Engineer: The target is a DUF1284 domain-containing protein from Methanobrevibacter.

Target sequence: MKLFLRGHHLLCLKGFQGYGYDENFTENMIEVNEKRKLPQTNVYLTNAPDDICKACPNLKNNICGDELQNERIINMDNEVLNKLDISKEHNSVDLFEKIDNIFNTKESVSKICFECMWHDKCLFYQKLSNNR

Starting minibinder: QNRRRIDVDPDFVYRVRLRRFRDDDGNEVARAFVAEYERRDGDEPPSNILRAFMIRARRIGGRWELSFANVPEDLNLLALAAATRILLDFIRQ

Predicted structure:
């Protein structure tokens, strides 16, 4: 089983409670979140629209939101991807464990999550320590 | 796709989307996707889903087995019970 995931979605999937833009987006997020937990799932990393973006109502002409928002999203992706080997296939369970080890304080995600509208609902962000 | 509405909470409304399919092993599966929305007055449409979860019924060995995905810890149990009943009624059809 294969998933294509852009960098910042590796963090967002860990905090997802079922919030979202609409039913199609949210249903897809739940399914991707289940697939990533299966031991046979492999992940291909990207900084472009991925398997979550394909169901997002904000994706138009391969751009998320407007050009400025899309550039910010790519920069968020690269903050995560710069710590990973983007040239290879990753076992999903192993990848998400690595993400836990890298991004484990609010400071470690500050360049990624700083403008997220979902902070109050994100279980991943809420559980991060400020300096532990 | 079949749709239902759950209206058992003073603050929230739930919409249910039902599907039936076979999994990769050929098992019959019925699935309820349940989305939680803020209750709105009159003519305000809901803009965002607040929370969502899934209930699956998979037929294995002549028995139906239930599984749950993404159920909030503080979900109103009346909503969970209603969603489960809707799914069970759906598989009997």
């Amino acid at each position: 089983m294969k998933l294509f995931l852009r960098g910042h979605h590796l963090l967002c999937l860990k905090g997802f409670q079922g919030y979202g833009y609409d039913e199609n987006f949210t249903e897809n997020m739940i399914e991707v979140n289940e697939k990533r937990k299966l031991p046979q799932t492999n992940v291909y990393l990207t900084n472009a629209p991925d398997d979550i973006c394909k169901a997002c109502p904000n994706l138009k002409n391969n751009i998320c939101g407007d050009e400025l928002q899309n550039e910010r999203i790519i920069n968020m992706d690269n903050e995560v991807l710069n710590k990973l080997d983007i040239s290879k296939e990753h076992n999903s369970v192993d990848l998400f464990e690595k993400i836990d080890n890298i991004f484990n304080t609010k400071e470690s995600v500050s360049k990624i999550c700083f403008e997220c509208m979902w902070h109050d609902k994100c279980l991943f962000y809420q559980k991060l320590s400020n300096n532990r | 796709q079949n749709r239902r509405r759950i209206d058992v909470d003073p603050d929230f409304v739930y919409r249910v989307r039902l599907r039936r399919f076979r999994d990769d092993d050929g098992n019959e599966v019925a699935r309820a996707f349940v989305a939680e929305y803020e209750r709105r007055d009159g003519d305000e449409p809901p803009s965002n889903i607040l929370r969502a979860f899934m209930i699956r019924a998979r037929r294995i060995g002549g028995r139906w087995e239930l599984s749950f995905a993404n159920v909030p810890e503080d979900l109103n149990l009346l909503a969970l019970a209603a969603a489960t009943r809707i799914l069970l009624d759906f598989i009997r059809q």

Analyst: All structures and binding effects here are predicted by computation, not measured in a laboratory.

Engineer: Binder A69, on strand 5, rests against target E34. What does A69S do?

Analyst: Predicted affinity holds about level, so the starting design remains the incumbent. Serine keeps the contact and adds a hydrogen bond to E34, which may only repay the cost of displacing water.

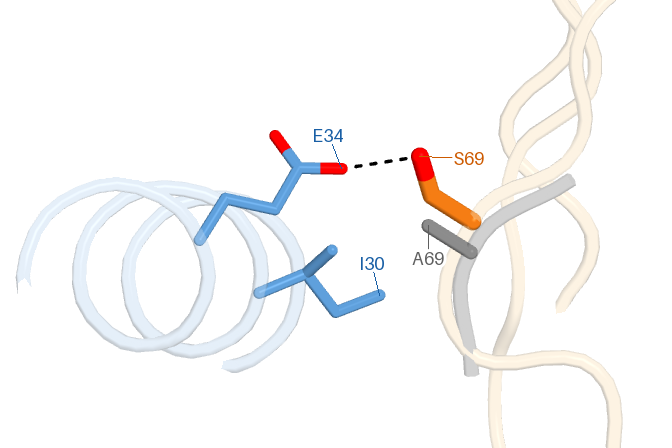
A69S beside target I30 and E34, with the old side chain gray, the new one orange and target residues blue. These views use one predicted model apiece and draw its polar contacts as dashes; the text follows the consensus of the predictions, so the two can differ.

Engineer: On strand 2, binder R15 has no lasting contact with the target. How about R15L?

Analyst: It is predicted to be neutral and is not kept. Leucine only grazes target E23, so neither side chain seems to contribute much.

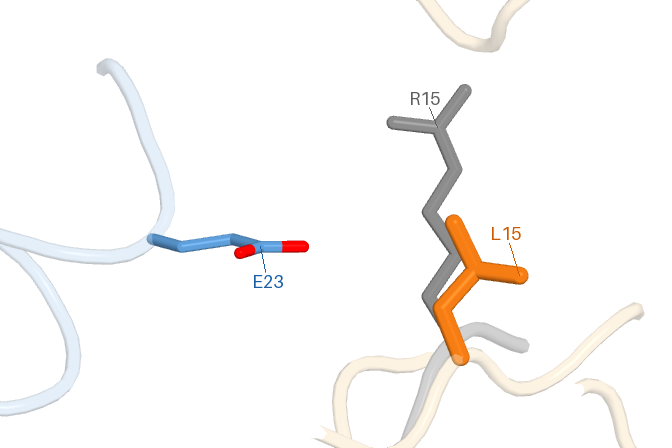
R15L near target E23.

Engineer: Binder F33, on strand 3, lies against target E23, T26, E27 and I30. What happens with F33R?

Analyst: Computed binding goes down, and phenylalanine stays. The candidate has no reliable bound arrangement from which to read contacts. Arginine might seem suited to the glutamates, but probably cannot replace the ring's broad packing surface.

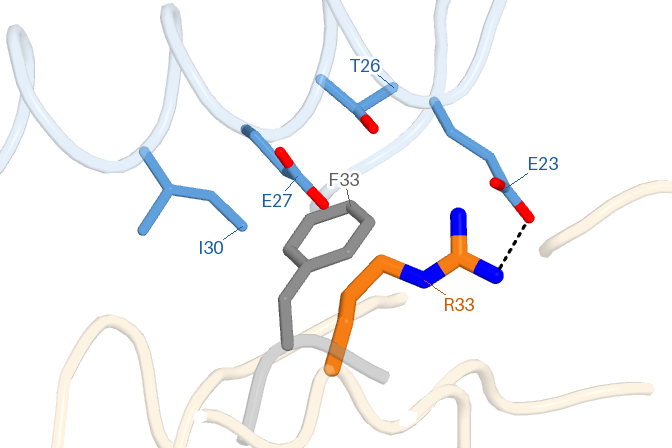
F33R with target E23, T26, E27 and I30.

Engineer: On the same strand, binder Y37 just brushes target E23. And Y37L?

Analyst: Expected binding is about the same, so the incumbent stands. Leucine makes no persistent target contact, while binder R51 gains one with target Q17. Both changes may be too minor to matter.

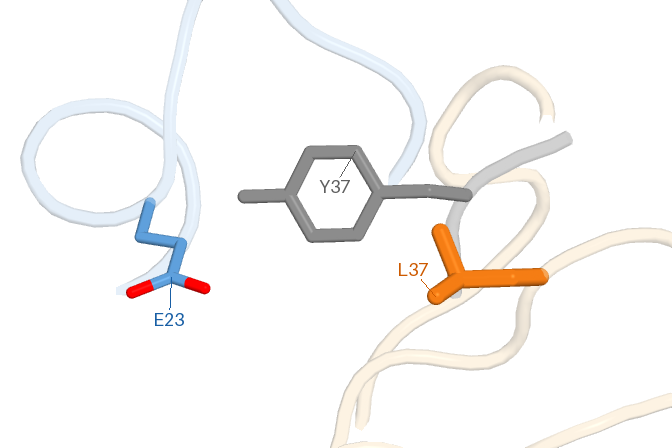
Y37L near target E23.

Engineer: What about M54S, on strand 4, where the methionine meets target E27 and I30?

Analyst: Predicted affinity hardly moves, and the mutation is dropped. Serine only just reaches I30, which suggests that methionine's packing is dispensable in this design.

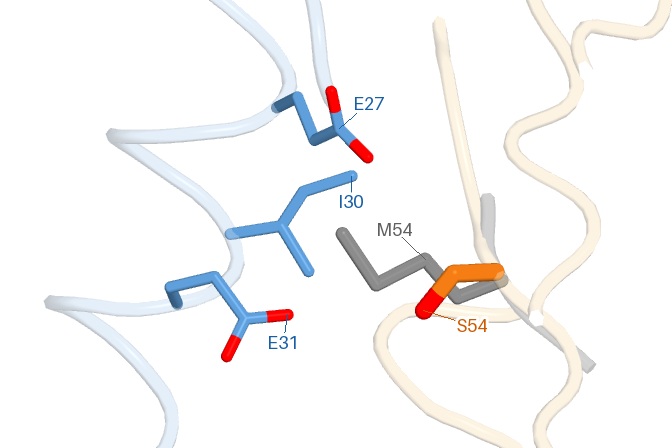
M54S with target E27, I30 and E31.

Engineer: Back at binder A69, against target E34, how does A69F fare?

Analyst: It is predicted to be neutral, so alanine stays. The ring also leans on E34, but binder R56 loses its salt bridge to that glutamate. Any gain from the larger surface may be offset by that loss.

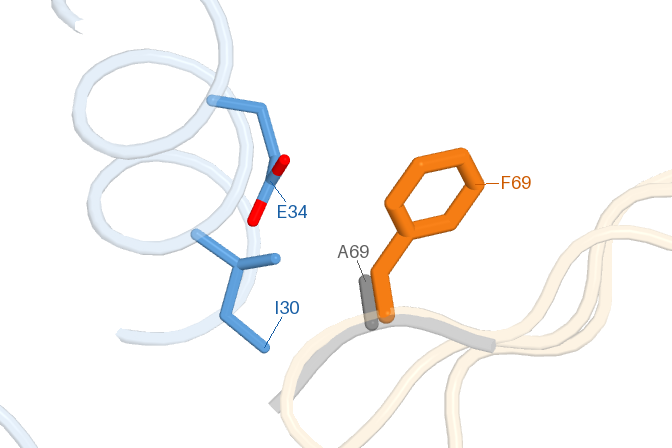
A69F beside target I30 and E34.

Engineer: Binder R3, on strand 1, forms a salt bridge with target E23. What follows from R3N?

Analyst: Computed binding is essentially unchanged, and the incumbent stays. Asparagine loses the bridge and makes no regular target contact. Perhaps the bridge is redundant, since binder R17 also pairs with E23.

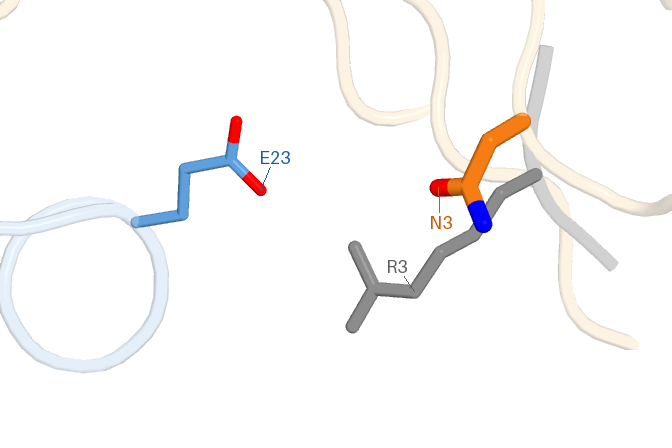
R3N with target E23.

Engineer: Binder N70 sits in a loop and touches target I30. What does N70T do?

Analyst: Predicted affinity rises sharply, and this candidate becomes the incumbent. Threonine nestles against target F16 and Q17 as well as I30. Binder P72 now meets Q17 too, and binder E73 makes a backbone hydrogen bond to it. Meanwhile, binder M54 loses touch with target E27, and binder R51 comes near the similarly charged target K121. Threonine's methyl group probably suits the nonpolar patch, and its branched shape may settle the loop against Q17.

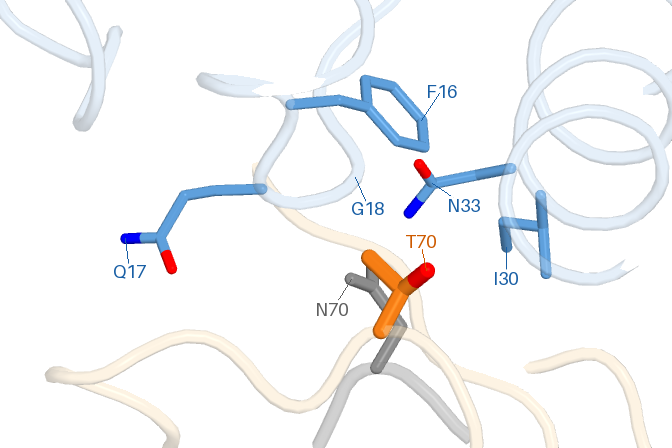
N70T among target F16, Q17, G18, I30 and N33.

Engineer: With T70 carried forward, what about F33L, replacing the ring that spans target E23, T26, E27 and I30?

Analyst: This candidate is expected to be a weaker binder and is set aside. Leucine reaches only E23 and E27. Binder Y37 loses a hydrogen bond it makes to E23 in the incumbent, binder I49 loses contact with T26, and binder R51 moves away from target K121. Being hydrophobic is apparently not enough here, and the ring may also support its neighbours.

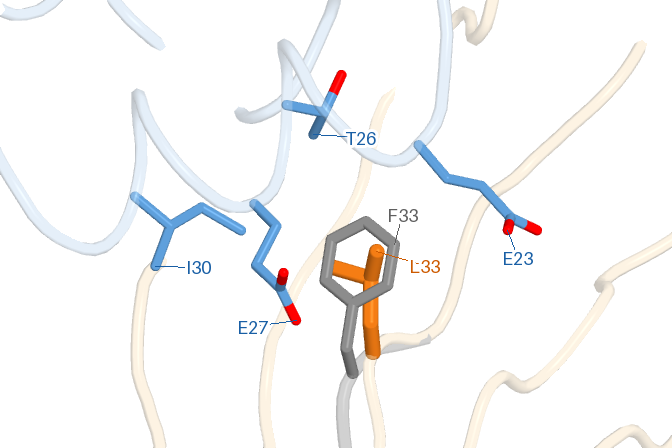
F33L with target E23, T26, E27 and I30.

Engineer: Binder S47 is a loop residue with no consistent target contact. Does S47T matter?

Analyst: It is predicted to be neutral and is not adopted. Threonine also stays clear of the target, which probably explains the result. Binder R51 again parts from target K121, without evident benefit.

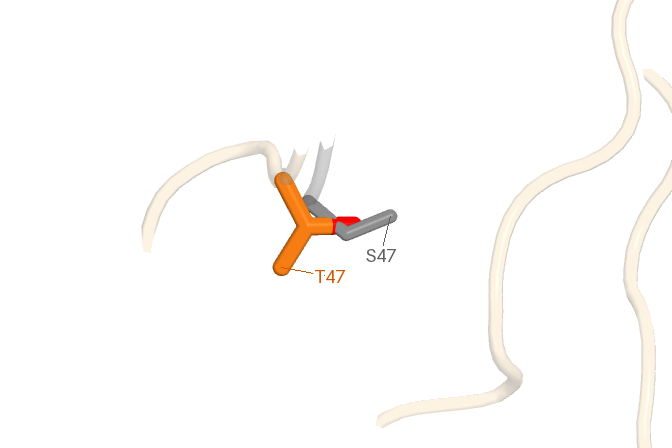
S47T, with no target residue close enough to be drawn.

Engineer: Binder R17, on strand 2, makes salt bridges to target E23 and E27. How does R17H turn out?

Analyst: Predicted affinity falls steeply, so arginine stays. Histidine merely skims E23. The hydrogen bond from binder Y37 to E23 goes, as do binder P72's contact with target Q17 and binder R51's approach to target K121, though binder M54 regains E27. Histidine is shorter and mostly uncharged, so it probably lacks the reach and charge to hold these glutamates.

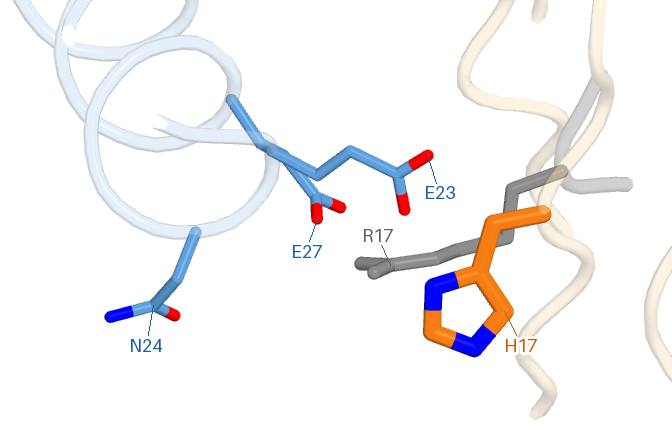
R17H with target E23, N24 and E27.

Engineer: What if F33Q puts an amide where the ring covers target E23, T26, E27 and I30?

Analyst: That is predicted to be strongly deleterious, and the incumbent stands. No dependable placement on the target emerges. Together with arginine and leucine, glutamine suggests that this position needs a large, flat, nonpolar side chain.

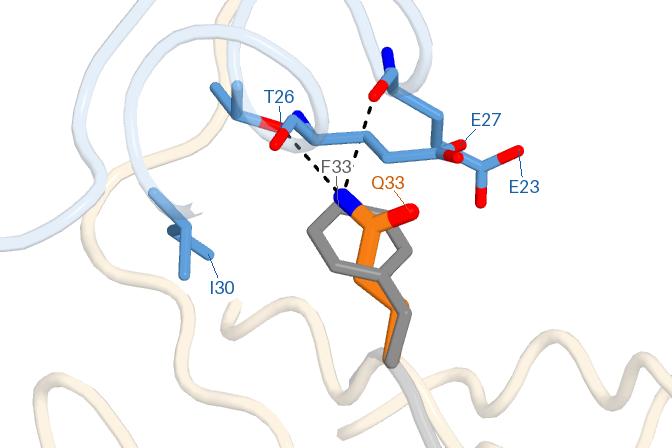
F33Q with target E23, T26, E27 and I30.

Engineer: Binder F53, on strand 4, makes only glancing contact with target I30. And F53Y?

Analyst: Computed binding stays level, so the mutation is left out. Tyrosine touches I30 just as lightly, and its hydroxyl appears to find no partner on the target.

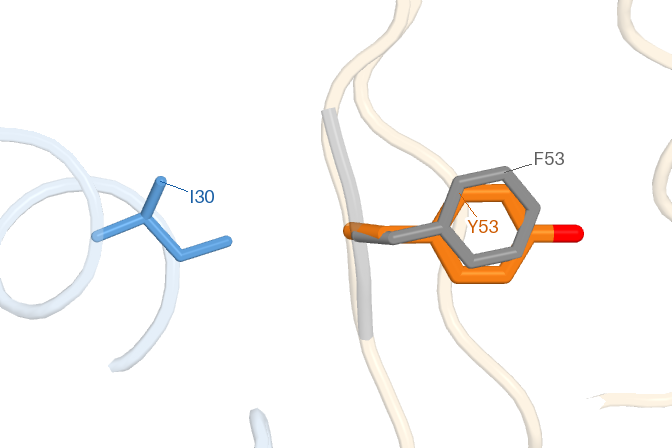
F53Y near target I30.

Engineer: On that strand, binder R51 holds its positive charge near target K121. What comes of R51G?

Analyst: Predicted affinity is much the same, and arginine remains. Glycine lightly contacts target Q17, G18 and Y19. Binder L50 gains a backbone hydrogen bond to K121, while binder E73 loses a salt bridge with target K127. These changes may cancel.

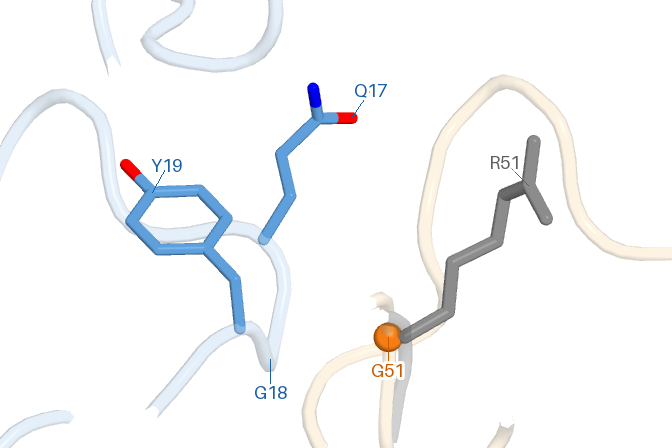
R51G with target Q17, G18 and Y19.

Engineer: R51E reverses that same charge beside target K121. What is the effect?

Analyst: It is predicted to be neutral, leaving the incumbent in place. Glutamate brushes target Q17, G18 and Y19 without forming a salt bridge to K121. Since neither removing nor reversing the charge helps, the apparent repulsion probably costs little.

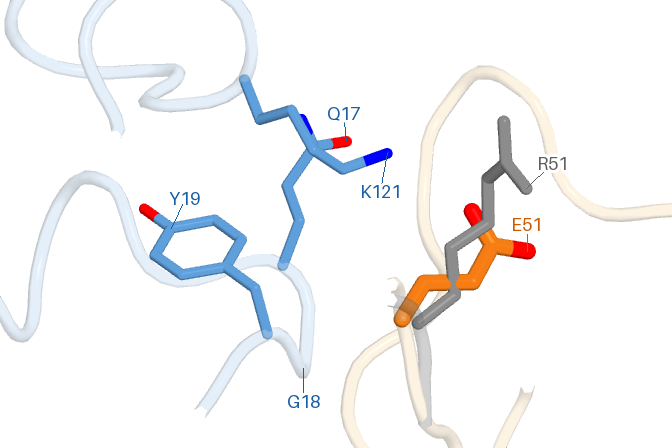
R51E with target Q17, G18, Y19 and K121.

Engineer: Binder N48, in a loop, leans on target W118. How does N48G do?

Analyst: Computed binding goes down, so asparagine is retained. Glycine loses W118 and only grazes target G20 and Y21. Binder R56 loses its bridge to target E34, binder P72 leaves target Q17, and binder R51 separates from target K121. Lost packing, a more flexible loop or both could be responsible.

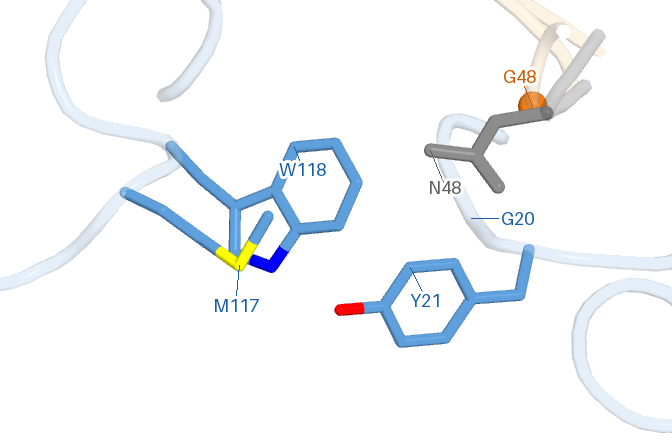
N48G with target G20, Y21, M117 and W118.

Engineer: Next door, binder I49 shares a backbone hydrogen bond with target G20 and touches target D22, E23 and T26. What about I49F?

Analyst: This candidate is expected to be a much stronger binder and takes over as the incumbent. Phenylalanine lies across G20, D22, E23 and T26, though without that backbone bond. Binder A35 and Y37 now press against E23, and binder R51 against target G18. In exchange, binder R3 loses its bridge to E23, binder F33 leaves T26, and binder N48 leaves target W118. The larger ring probably fits well over the exposed backbone around G20 and seats the neighbouring strands more snugly.

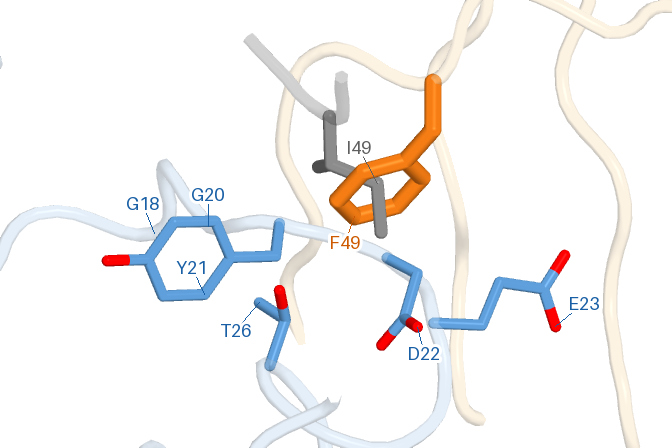
I49F among target G18, G20, Y21, D22, E23 and T26.

Engineer: With F49 and T70 in place, binder A52 on strand 4 hydrogen-bonds to target G18, backbone to backbone. What does A52E do?

Analyst: Predicted affinity falls a long way, and alanine stays. Glutamate keeps that bond and adds hydrogen bonds to target T26 and the backbone of target E27, but the binder shifts position. Its R31 loses a salt bridge to E27, its F33 leaves target E23 and its A69 leaves target E34, although its R17 gains packing against E23. A longer, negative side chain probably crowds this acidic surface, disturbing more than the new bonds repay.

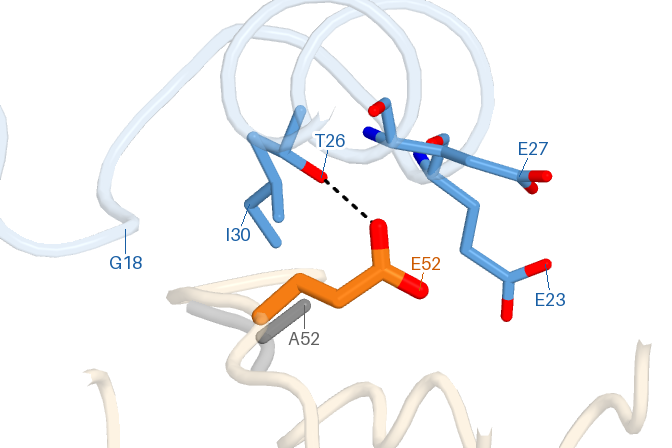
A52E with target G18, E23, T26, E27 and I30.

Engineer: Which design is best overall?

Analyst: The one carrying N70T and I49F. Its predicted affinity is far above that of the start, and its interface is modelled with confidence.

Final sequence: QNRRRIDVDPDFVYRVRLRRFRDDDGNEVARAFVAEYERRDGDEPPSNFLRAFMIRARRIGGRWELSFATVPEDLNLLALAAATRILLDFIRQ

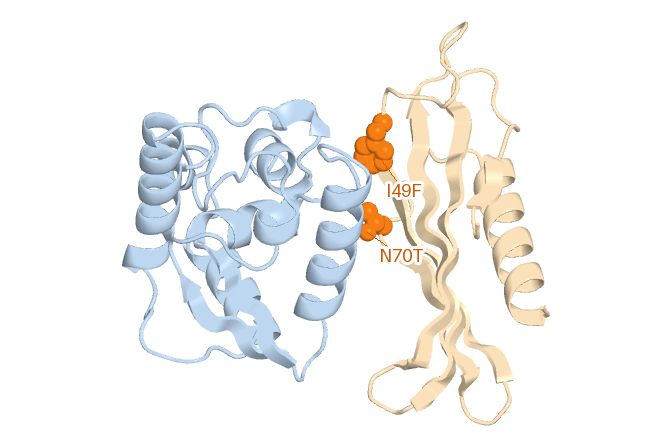
The whole final complex, with the target pale blue, the binder pale orange and the side chains from I49F and N70T as orange spheres.

Engineer: What does this target want from a binder?

Analyst: The predictions favor close packing along the target's loop from F16 to D22 and its adjoining acidic helix, with positive charge facing the glutamates. On the binder, that means phenylalanine at 49 where loop meets helix, threonine at 70 against target F16 and Q17, and phenylalanine at 33 over target E23, E27 and I30. Position 17 favors arginine, long and charged enough to bridge E23 and E27, while position 52 favors a small residue such as alanine, its backbone paired with target G18. Binder R31 and R56 add salt bridges to target E27 and E31 respectively, though no mutation tests them directly.

The predictions argue against trading the binder's F33 ring for a polar or smaller side chain, replacing R17 with histidine, or putting glutamate at 52. Glycine at 48 is also disfavored, at least alongside I49. The substitutions tried at binder positions 3, 15, 37, 47, 51, 53, 54 and 69 make little difference. An added hydrogen bond is no guarantee of better computed binding here, and the favored changes are those that improve the fit while preserving the central ring and the salt bridges of R17.